Design review: a nanobody against an FtsK-like protein from Microbacteriaceae

This target poses a mixed chemical problem. Its site combines an exposed phenylalanine, which wants greasy and aromatic company, with a neighboring helix that carries both acidic and basic side chains. A binder has to bury the first without leaving the charges of the second poorly matched. The binder here is a nanobody of 115 residues, and the target chain may be only one domain of its protein.

Target sequence: MRGLWGRSRRERDDTPGHSRTRPEHDVDTALIIEAARHVVTTRVATQASLARHLFVAPIMADELLARLEHCEVVGPATPGPSRRVLATSAELPGIIAEFERREETGD
Starting binder sequence: QVQLVESGGGLVQAGGSLRLSCAASGFTVSTANMAWYRQAPGKEREWVAAIFGSNGFKKYADSVKGRFTISRDNAKNTVYLQMNSLKPEDTAVYYCYVFLSGVYWGQGTQVTVSA

A model of the two together, with the target as the first chain:
């Protein structure tokens, strides 16, 4: 599963038209880390909970959930409001370290 | 048991500065996401700034960016809001906020900015 992190880094932004479409850097890495910490520790992965706890607009909360899905911290969207939380508290330090590593390398 | 106590409000002329303090007890400020909100007369309470627990990440409302700075002193278990270049629009009661097992608010401190 951790291979998704490396694959998402392969897209380069030295091609003008490609590098500006849907980049993961729309969202601050520190905010993604706090979103991961919140959903893993509370086991609640909803737009409303993220918006409240991270002081973000609902649309940003949705973007954070999509990023956490991409990294397999949470499952895909369901008909209900909450996504399944896939990551465990034991995995959280490794997840945070991977986000920090990507930030340092520009991923 | 959880308690938030704001201080440092007052009357100041436009362009002036104030520093608000929020002394926390019953939890450790460095482990929680903490924020300042404000409520002007006749308006809803609005978020102003936040500081995040373990990483110290800071966020600001657009209306205060570049003028306000949130910070904390972990040894004193206290969160601050440095407010510079104050405008009459900043007049409000300022509240310290934390969400733990539930929402906690301080009693608020009045800031009044005269033209």
């Amino acid at each position: 599963m951790r291979g998704l992190w490396g694959r998402s880094r392969r897209e380069r932004d030295d091609t003008p038209g490609h590098s500006r479409t849907r980049p993961e850097h729309d969202v601050d890495t520190a905010l993604i880390i706090e979103a991961a910490r919140h959903v893993v520790t509370t086991r609640v992965a909803t737009q409303a909970s993220l918006a409240r706890h991270l002081f973000v607009a609902p649309i940003m909360a949705d973007e954070l959930l999509a990023r956490l899905e991409h990294c397999e911290v949470v499952g895909p969207a369901t008909p209900g409001p909450s996504r399944r939380v896939l990551a465990t508290s034991a995995e959280l330090p490794g997840i945070i370290a991977e986000f920090e590593r990507r930030e340092e390398t520009g991923d | 048991q959880v308690q938030l106590v704001e201080s440092g409000g007052g009357l100041v002329q436009a362009g002036g500065s104030l520093r608000l303090s929020c002394a926390a007890s019953g939890f450790t400020v460095s482990t929680a996401n903490m924020a300042w909100y404000r409520q002007a007369p006749g308006k809803e309470r609005e978020w102003v700034a936040a500081i995040f627990g373990s990483n110290g990440f800071k966020k600001y409302a657009d209306s205060v960016k570049g003028r306000f700075t949130i910070s904390r002193d972990n040894a004193k278990n206290t969160v601050y809001l440095q407010m510079n270049s104050l405008k009459p629009e900043d007049t409000a009661v300022y509240y310290c906020y934390v969400f733990l097992s539930g929402v906690y608010w301080g009693q608020g401190t009045q800031v009044t900015v005269s033209a």

Residues are numbered sequentially along each chain, not by an antibody scheme. All structures here are computed models, and every shift in binding is a prediction, not a measurement.

On the target, A30, L31, E34 and R37 lie on one helix, with D28 in the loop before it. R52, H53 and L54 lie on another helix, which runs into the loop holding F55 and V56. In the starting model, target F55 is the hub. Around it gather the binder's N33 and A35 from CDR1, Y37 and W47 from the framework, A50, F52 and K59 from CDR2, and Y97 from CDR3. CDR2 also reaches the first helix: F57 covers D28, A30 and L31, S54 meets R37, and N55 hydrogen-bonds to E34. F99 in CDR3 rests against H53. This design is the first lead.

1. When introduced into this binder, F57T is predicted to impair binding to the target severely. In the current lead, F57 of CDR2 lies against target D28, A30 and L31. With threonine there, the model no longer settles on a dependable placement for the residue. Threonine is smaller and more polar, and probably offers too little surface to cover A30 and L31. The lead is unchanged.

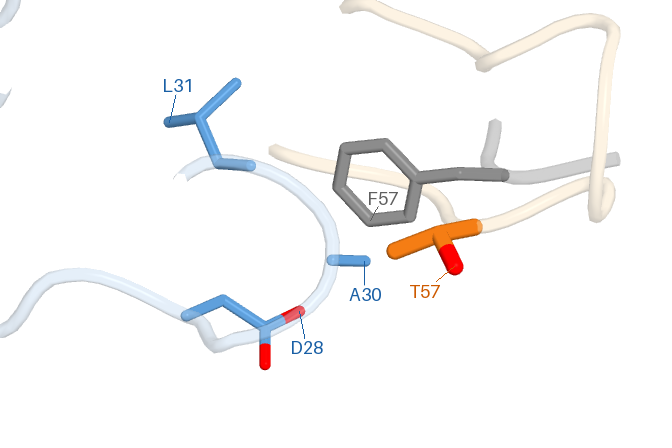
Close-up of F57T, with the old side chain gray, the new one orange and target residues D28, A30 and L31 blue. Each close-up shows one of several predicted models, with close polar atoms joined by dashes; the text goes by what most predictions agree on, which may be fewer bonds.

2. Model output for F57L: strongly impaired binding to the target. The position is the same, and so are the contacts at stake: D28, A30 and L31 on the target. Leucine keeps the greasy character that threonine lacks, yet the model again finds no trustworthy position for it. Since both replacements lack an aromatic ring, the flat, broad face of phenylalanine may be what matters. F57 stays in the lead.

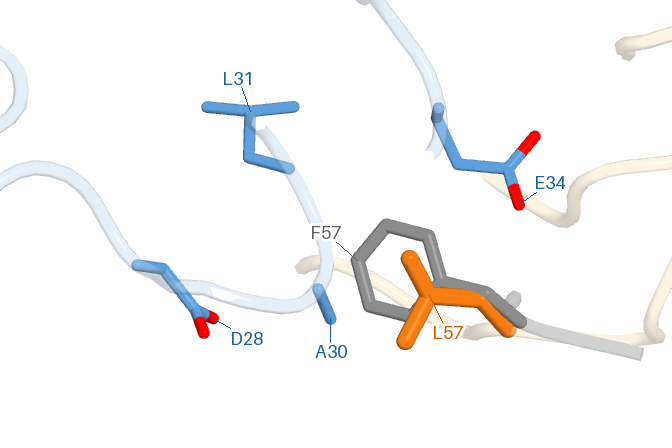
Close-up of F57L beside target residues D28, A30, L31 and E34.

3. It is S54Y whose consequences for binding are reported here: binding is predicted to improve. S54, also in CDR2, hydrogen-bonds to target R37 and touches little else. Y54 instead lies against A30, I33, E34 and E100, hydrogen-bonds to E100, and makes a further hydrogen bond to E34 through its backbone. Nearby, the backbone of binder T31 now bonds to R37, while N33 exchanges its bond to the backbone of H53 for one to E34. N55 loses its bond to E34. The likely gain is size: tyrosine covers far more of the helix than serine while keeping a polar group. This mutant becomes the current lead.

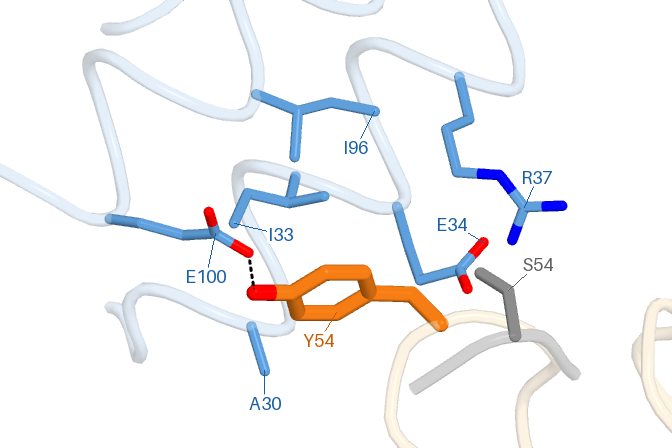
Close-up of S54Y beside target residues A30, I33, E34, R37, I96 and E100.

4. If F99Y is introduced, the predicted verdict for binding will be impairment, plain but not drastic. In the current lead, F99 of CDR3 touches target H38, T42 and H53; Y99 keeps only H53. N33 returns to the backbone of H53 and gives up E34, and the T31 backbone bond to R37 disappears. The added hydroxyl makes the side chain more polar, which may suit this spot less well than plain phenylalanine. The substitution is not carried forward.

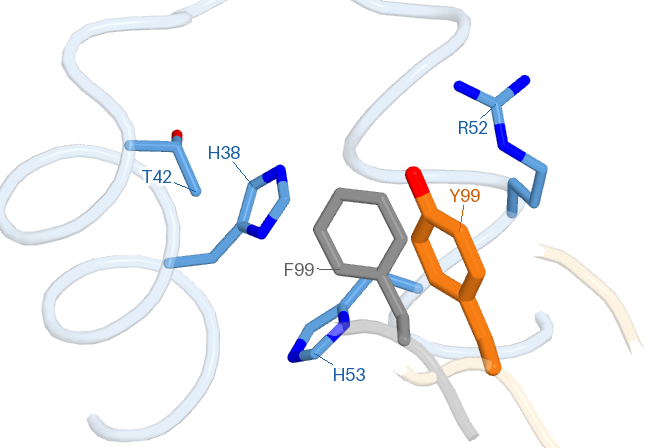
Close-up of F99Y beside target residues H38, T42, R52 and H53.

5. The double substitution F52V with G53Y yields a binder that, compared to the current lead, is predicted to grip the target far less firmly. Both positions are in CDR2. F52 lies against target E34, L54 and F55, whereas G53 comes only marginally near E34 and R37. Neither new side chain receives a reliable placement. Valine gives up an aromatic ring and tyrosine adds bulk where there was none, so either could be at fault; the pair cannot say which. The lead keeps F52 and G53.

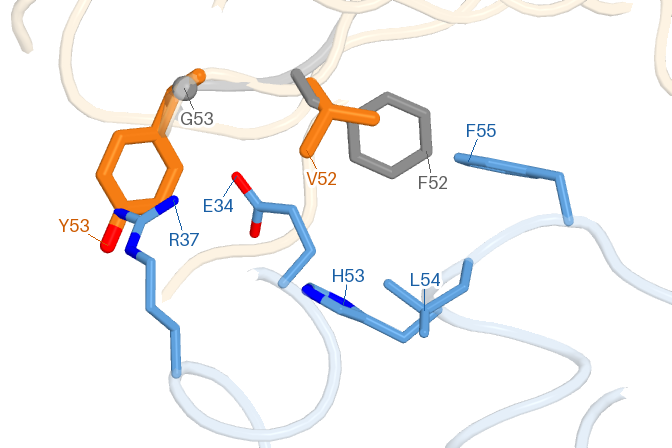
Close-up of F52V and G53Y, laid onto the earlier design's pose, with target residues E34, R37, H53, L54 and F55.

6. When introduced into this binder together, A50G and F99Y are predicted to impair binding to the target severely. A50, in CDR2, lies against target F55, and glycine leaves only a marginal contact there. Y99 touches R52 and H53 but not H38 or T42. The whole binder shifts: Y54 reaches R37, K59 reaches L31 and Y97 bonds to the backbone of R52, while Y37 leaves F55 and the bonds from T31 to R37 and from N33 to E34 are lost. F99Y alone is predicted to cost less, so A50G may add to the harm, perhaps by removing the small greasy contact with F55. The lead stands.

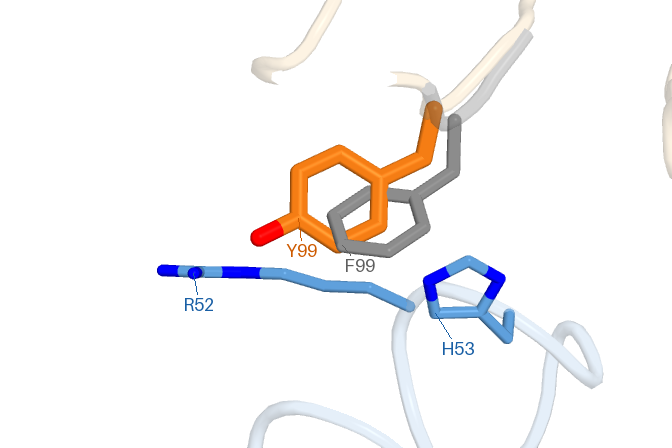
Close-up of F99Y from the A50G and F99Y mutant, with the old binder laid onto the new pose and target residues R52 and H53.

7. Model output for F99P: essentially unaltered binding to the target. Proline loses F99's contacts with target H38 and T42 but keeps H53, adds R52 and F55, and makes a backbone hydrogen bond to H53. The pose moves as well, with N33 now bonding to the backbone of H53 and touching F55, Y54 reaching R37, and Y37 leaving F55. The bonds from T31 to R37 and from N33 to E34 are gone. New contacts seem to offset the lost ones, so a compact nonpolar residue may serve here too. With no predicted gain, F99 is retained.

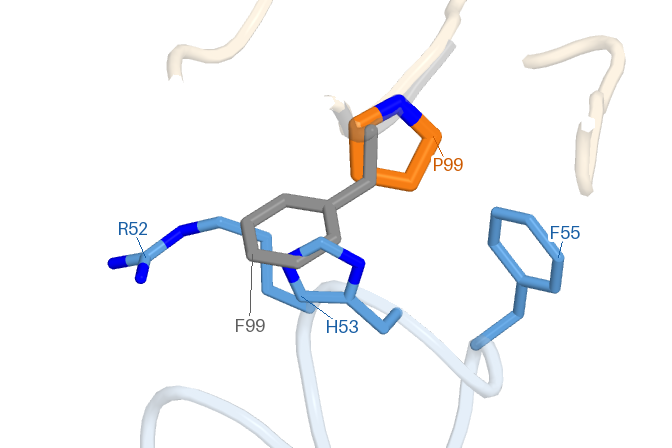
Close-up of F99P, with the old binder laid onto the new pose and target residues R52, H53 and F55.

8. It is Y54L whose consequences for binding are reported here: binding is predicted to worsen. Y54 in the current lead covers target A30, I33, E34 and E100 and bonds to E34 and E100. L54 comes only loosely near R37. The bonds from T31 to R37 and from N33 to E34 go too, as does the contact between F57 and E34. Leucine is smaller and has no polar group, so it probably cannot replace what tyrosine does among these charged residues. Y54 remains.

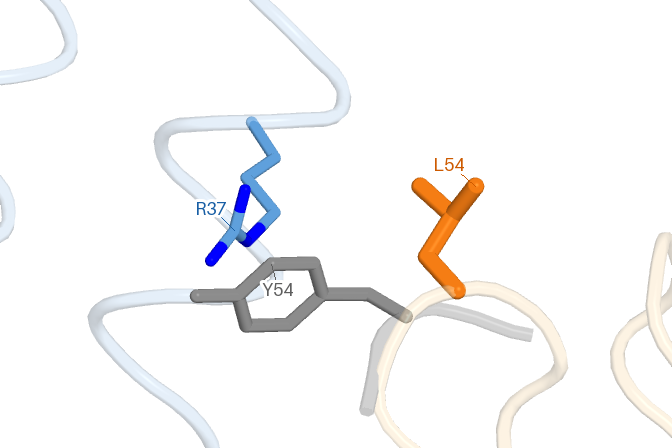
Close-up of Y54L, with the old binder laid onto the new pose and target residue R37.

9. If F99L is introduced, the predicted verdict for binding will be impairment, again of plain size. Leucine holds on to target H53 but loses H38 and T42, the same narrowing seen with tyrosine at this position. Here the side chain is greasy but smaller and not aromatic, so reduced reach is the likelier reason. The lead keeps F99.

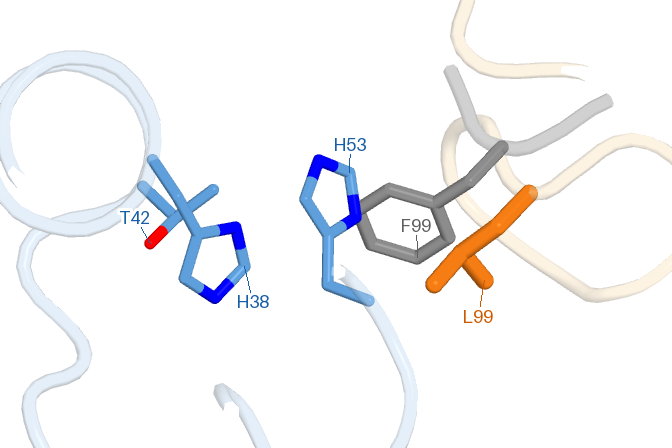
Close-up of F99L beside target residues H38, T42 and H53.

10. The pair Y54N and F99L yields a binder that, compared to the current lead, is predicted to grip the target far less firmly. N54 touches only target R37, in place of the broad contact Y54 makes with A30, I33, E34 and E100. L99 meets R52 and H53. The T31 and N33 bonds to the first helix are lost, along with F57's contact with E34. F99L alone is predicted to do less damage, which suggests that Y54N contributes, plausibly because asparagine is small and has no ring. Neither substitution is kept.

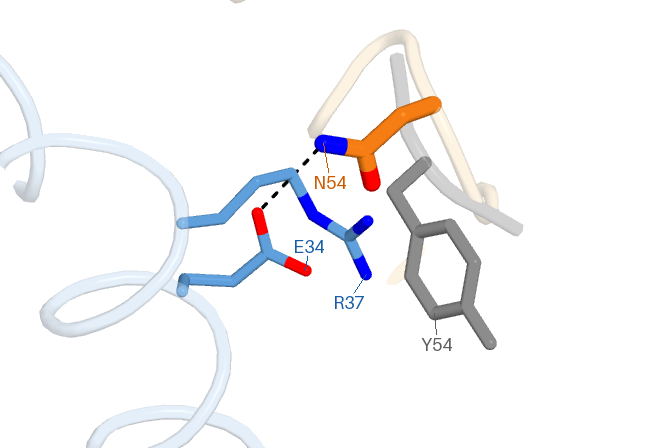
Close-up of Y54N, with the old binder laid onto the new pose and target residues E34 and R37.

11. When introduced into this binder, K59P is predicted to impair binding to the target severely. K59 sits at the far end of CDR2 and lies along target F55 in the current lead. The model cannot place the proline with any confidence. Proline is short and uncharged, so it probably cannot supply the reach of lysine's long chain. K59 stays.

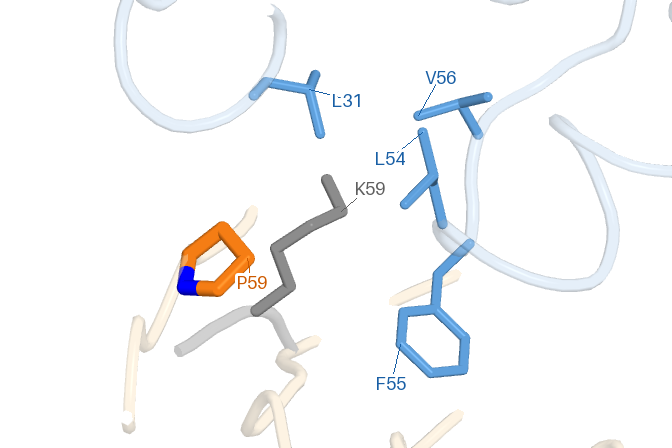
Close-up of K59P beside target residues L31, L54, F55 and V56.

12. Model output for K59A: strongly impaired binding to the target. The contact at risk is again the one with target F55, and alanine's position is equally uncertain in the model. Alanine lacks proline's rigid ring but shares its short, uncharged character, which points to the missing length or charge of lysine as the likely problem. The lead is unchanged.

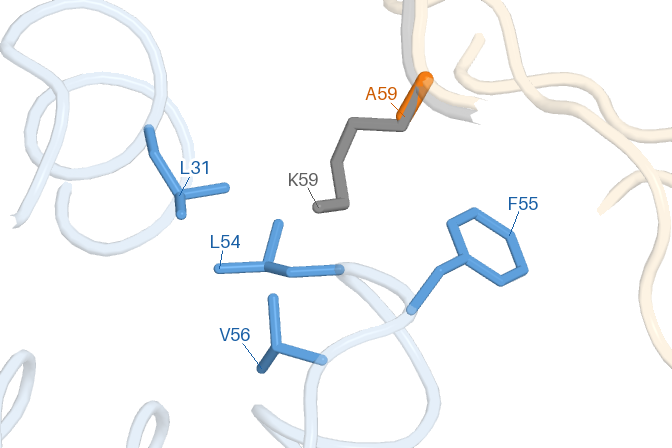
Close-up of K59A, laid onto the earlier design's pose, with target residues L31, L54, F55 and V56.

13. It is N33Y whose consequences for binding are reported here: binding is predicted to worsen greatly. N33, in CDR1, hydrogen-bonds to target E34 in the current lead. The tyrosine has no dependable placement in the model. It can still form hydrogen bonds, but it is much larger than asparagine, and that bulk is the probable obstacle. N33 is retained.

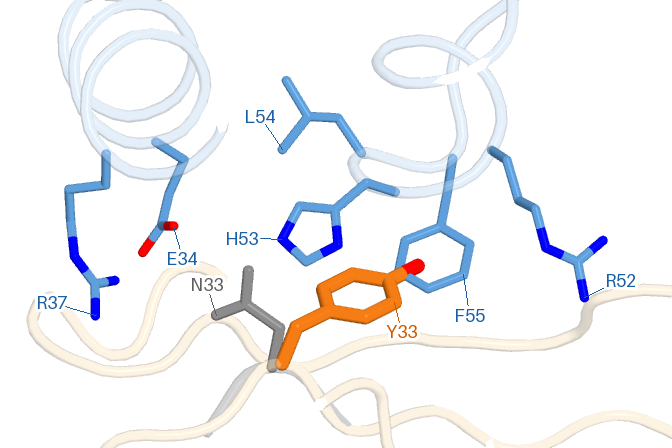
Close-up of N33Y, laid onto the earlier design's pose, with target residues E34, R37, R52, H53, L54 and F55.

14. If F57Y is introduced, the predicted verdict for binding will be improvement. F57 in the current lead lies against target A30, L31 and E34. Y57 keeps A30 and L31, exchanges E34 for D28, and adds a hydrogen bond to D28. Tyrosine preserves the aromatic ring that threonine and leucine lack, and its hydroxyl probably helps beside an acidic residue. This mutant is the new current lead.

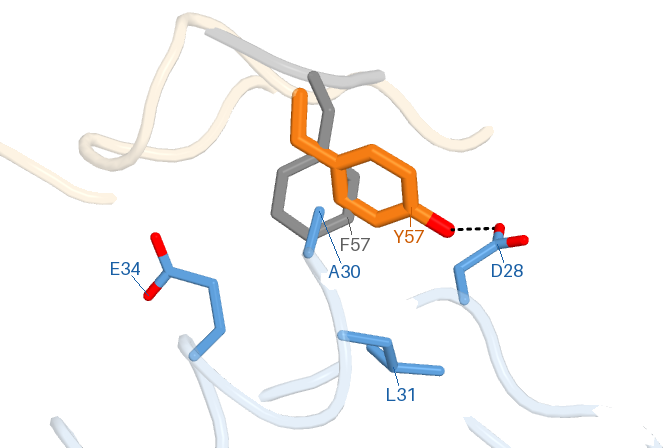
Close-up of F57Y beside target residues D28, A30, L31 and E34.

15. The pair Y97I and F99G yields a binder that, compared to the current lead, is predicted to grip the target far less firmly. Both positions are in CDR3. I97 still touches target F55, as Y97 does, but G99 is only marginally near H53 and F55, where F99 covers H38, T42 and H53. The pose shifts: N33 moves onto F55 and loses its bond to E34, F52 reaches L31, and K59 trades F55 for L31. Glycine has no side chain to fill the space, a likely part of the loss, though the effect of Y97I is not isolated. Y97 and F99 stay.

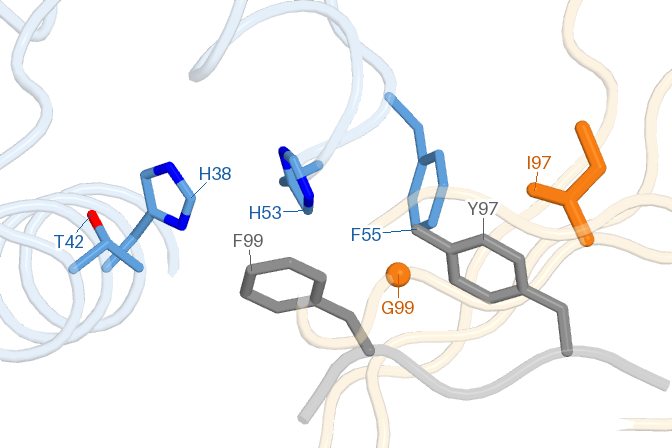
Close-up of Y97I and F99G beside target residues H38, T42, H53 and F55.

16. When introduced into this binder together, A35N and K59R are predicted to impair binding to the target severely. A35 in CDR1 and K59 in CDR2 both lie against target F55, and neither replacement is placed reliably. Asparagine puts a larger, polar group beside a greasy residue, which may be unfavorable. Arginine keeps lysine's charge, so this pair does not show whether it would be tolerated alone. The lead keeps both original residues.

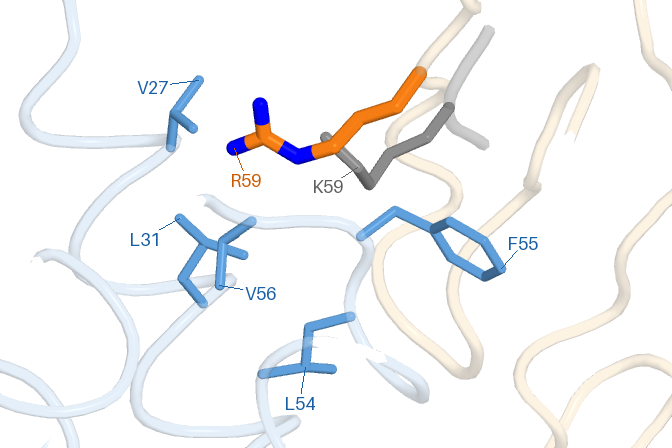
Close-up of K59R beside target residues V27, L31, L54, F55 and V56.

17. Model output for F99Y, now tested beside Y57: impaired binding to the target, by a plain margin. As in the earlier lead, Y99 keeps H53 and loses H38 and T42. The agreement between two backgrounds strengthens the inference that a more polar ring is less suitable here. F99 remains in the lead.

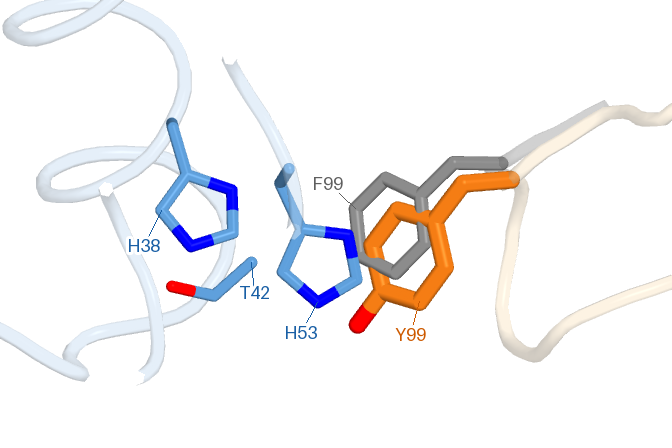
Close-up of F99Y beside target residues H38, T42 and H53.

18. It is the pair N55G and S101G whose consequences for binding are reported here: binding is predicted to improve. N55 in CDR2 and S101 in CDR3 have no steady contact with the target in the current lead, and neither do the glycines. Elsewhere, N33 swaps E34 for the backbone of H53, Y54 moves from A30 to R37, Y57 gains E34 and Y37 leaves F55. These contacts do not clearly explain the gain, and the two substitutions are not separated. Both are carried forward in the new current lead.

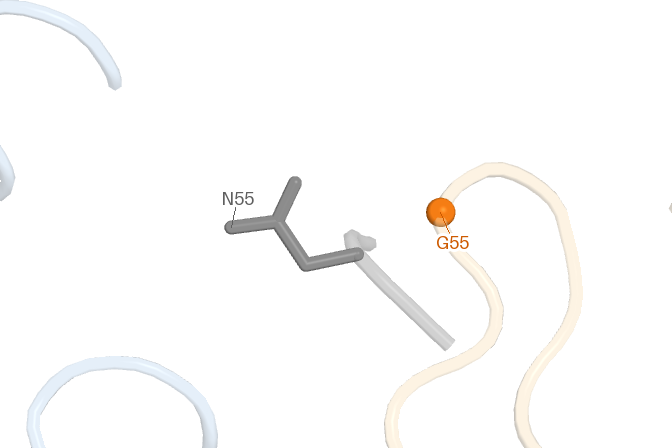
Close-up of N55G, with no target residue close enough to be drawn.

19. If K59H is introduced, the predicted verdict for binding will be severe impairment. K59 in the current lead hydrogen-bonds to the backbone of target L54 and F55. H59 keeps the bond to F55 and lies against its ring, but loses L54. Y37 regains F55 and F52 reaches L31, while Y57 loses E34. The contacts alone hardly account for so large a drop; histidine's shorter side chain and weaker positive charge are a possible reason. K59 stays.

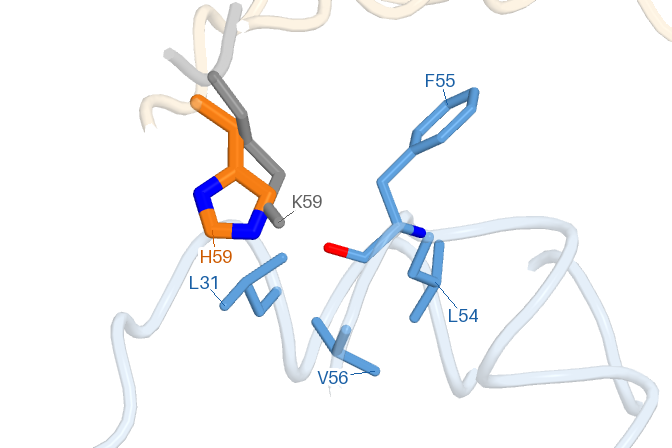
Close-up of K59H beside target residues L31, L54, F55 and V56.

The overall best is therefore the mutant carrying S54Y, N55G, F57Y and S101G, predicted to bind far better than the starting design. Its interface is modelled with confidence, though whether it binds in reality is unknown.

Final binder sequence: QVQLVESGGGLVQAGGSLRLSCAASGFTVSTANMAWYRQAPGKEREWVAAIFGYGGYKKYADSVKGRFTISRDNAKNTVYLQMNSLKPEDTAVYYCYVFLGGVYWGQGTQVTVSA

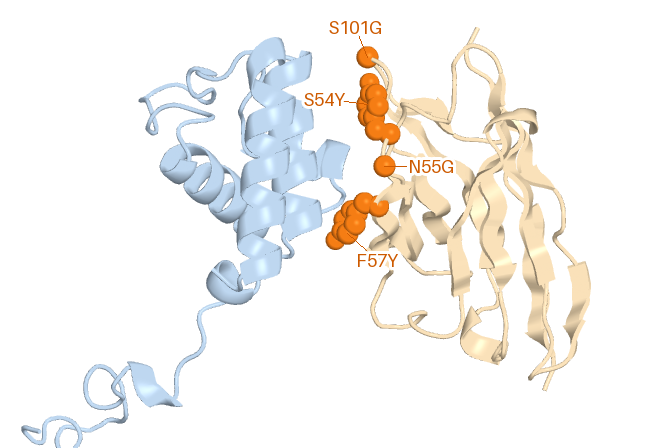
The whole final complex, with the target pale blue, the binder pale orange and the side chains that differ from the start shown as orange spheres.

What this target wants from a binder, as far as the predictions go, is a greasy pocket around its F55 and aromatic residues with some polarity along its first helix. Position 57 carries the clearest lesson: the predictions favor an aromatic ring, tyrosine above phenylalanine, and disfavor threonine and leucine. At 54 they favor tyrosine over serine and leucine; asparagine also looks poor, but was tried only alongside F99L. Tyrosine's exact partners there vary between models, so its size and mixed character are safer guides than any one contact.

At 59, keep lysine. Proline, alanine and histidine are all predicted to be very costly, while arginine remains unresolved because it came with A35N. At 33, keep the small, polar asparagine and avoid the bulk of tyrosine. At 99, the predictions favor phenylalanine, with proline about equal; tyrosine and leucine are weaker, and glycine looks poor within a pair.

Around target F55, A35, A50, F52 and Y97 are best left alone, with the caution that each was changed only in company. Glycine at both 55 and 101 is favored as a pair, for reasons the contacts do not reveal. A useful next step is to test those two glycines separately.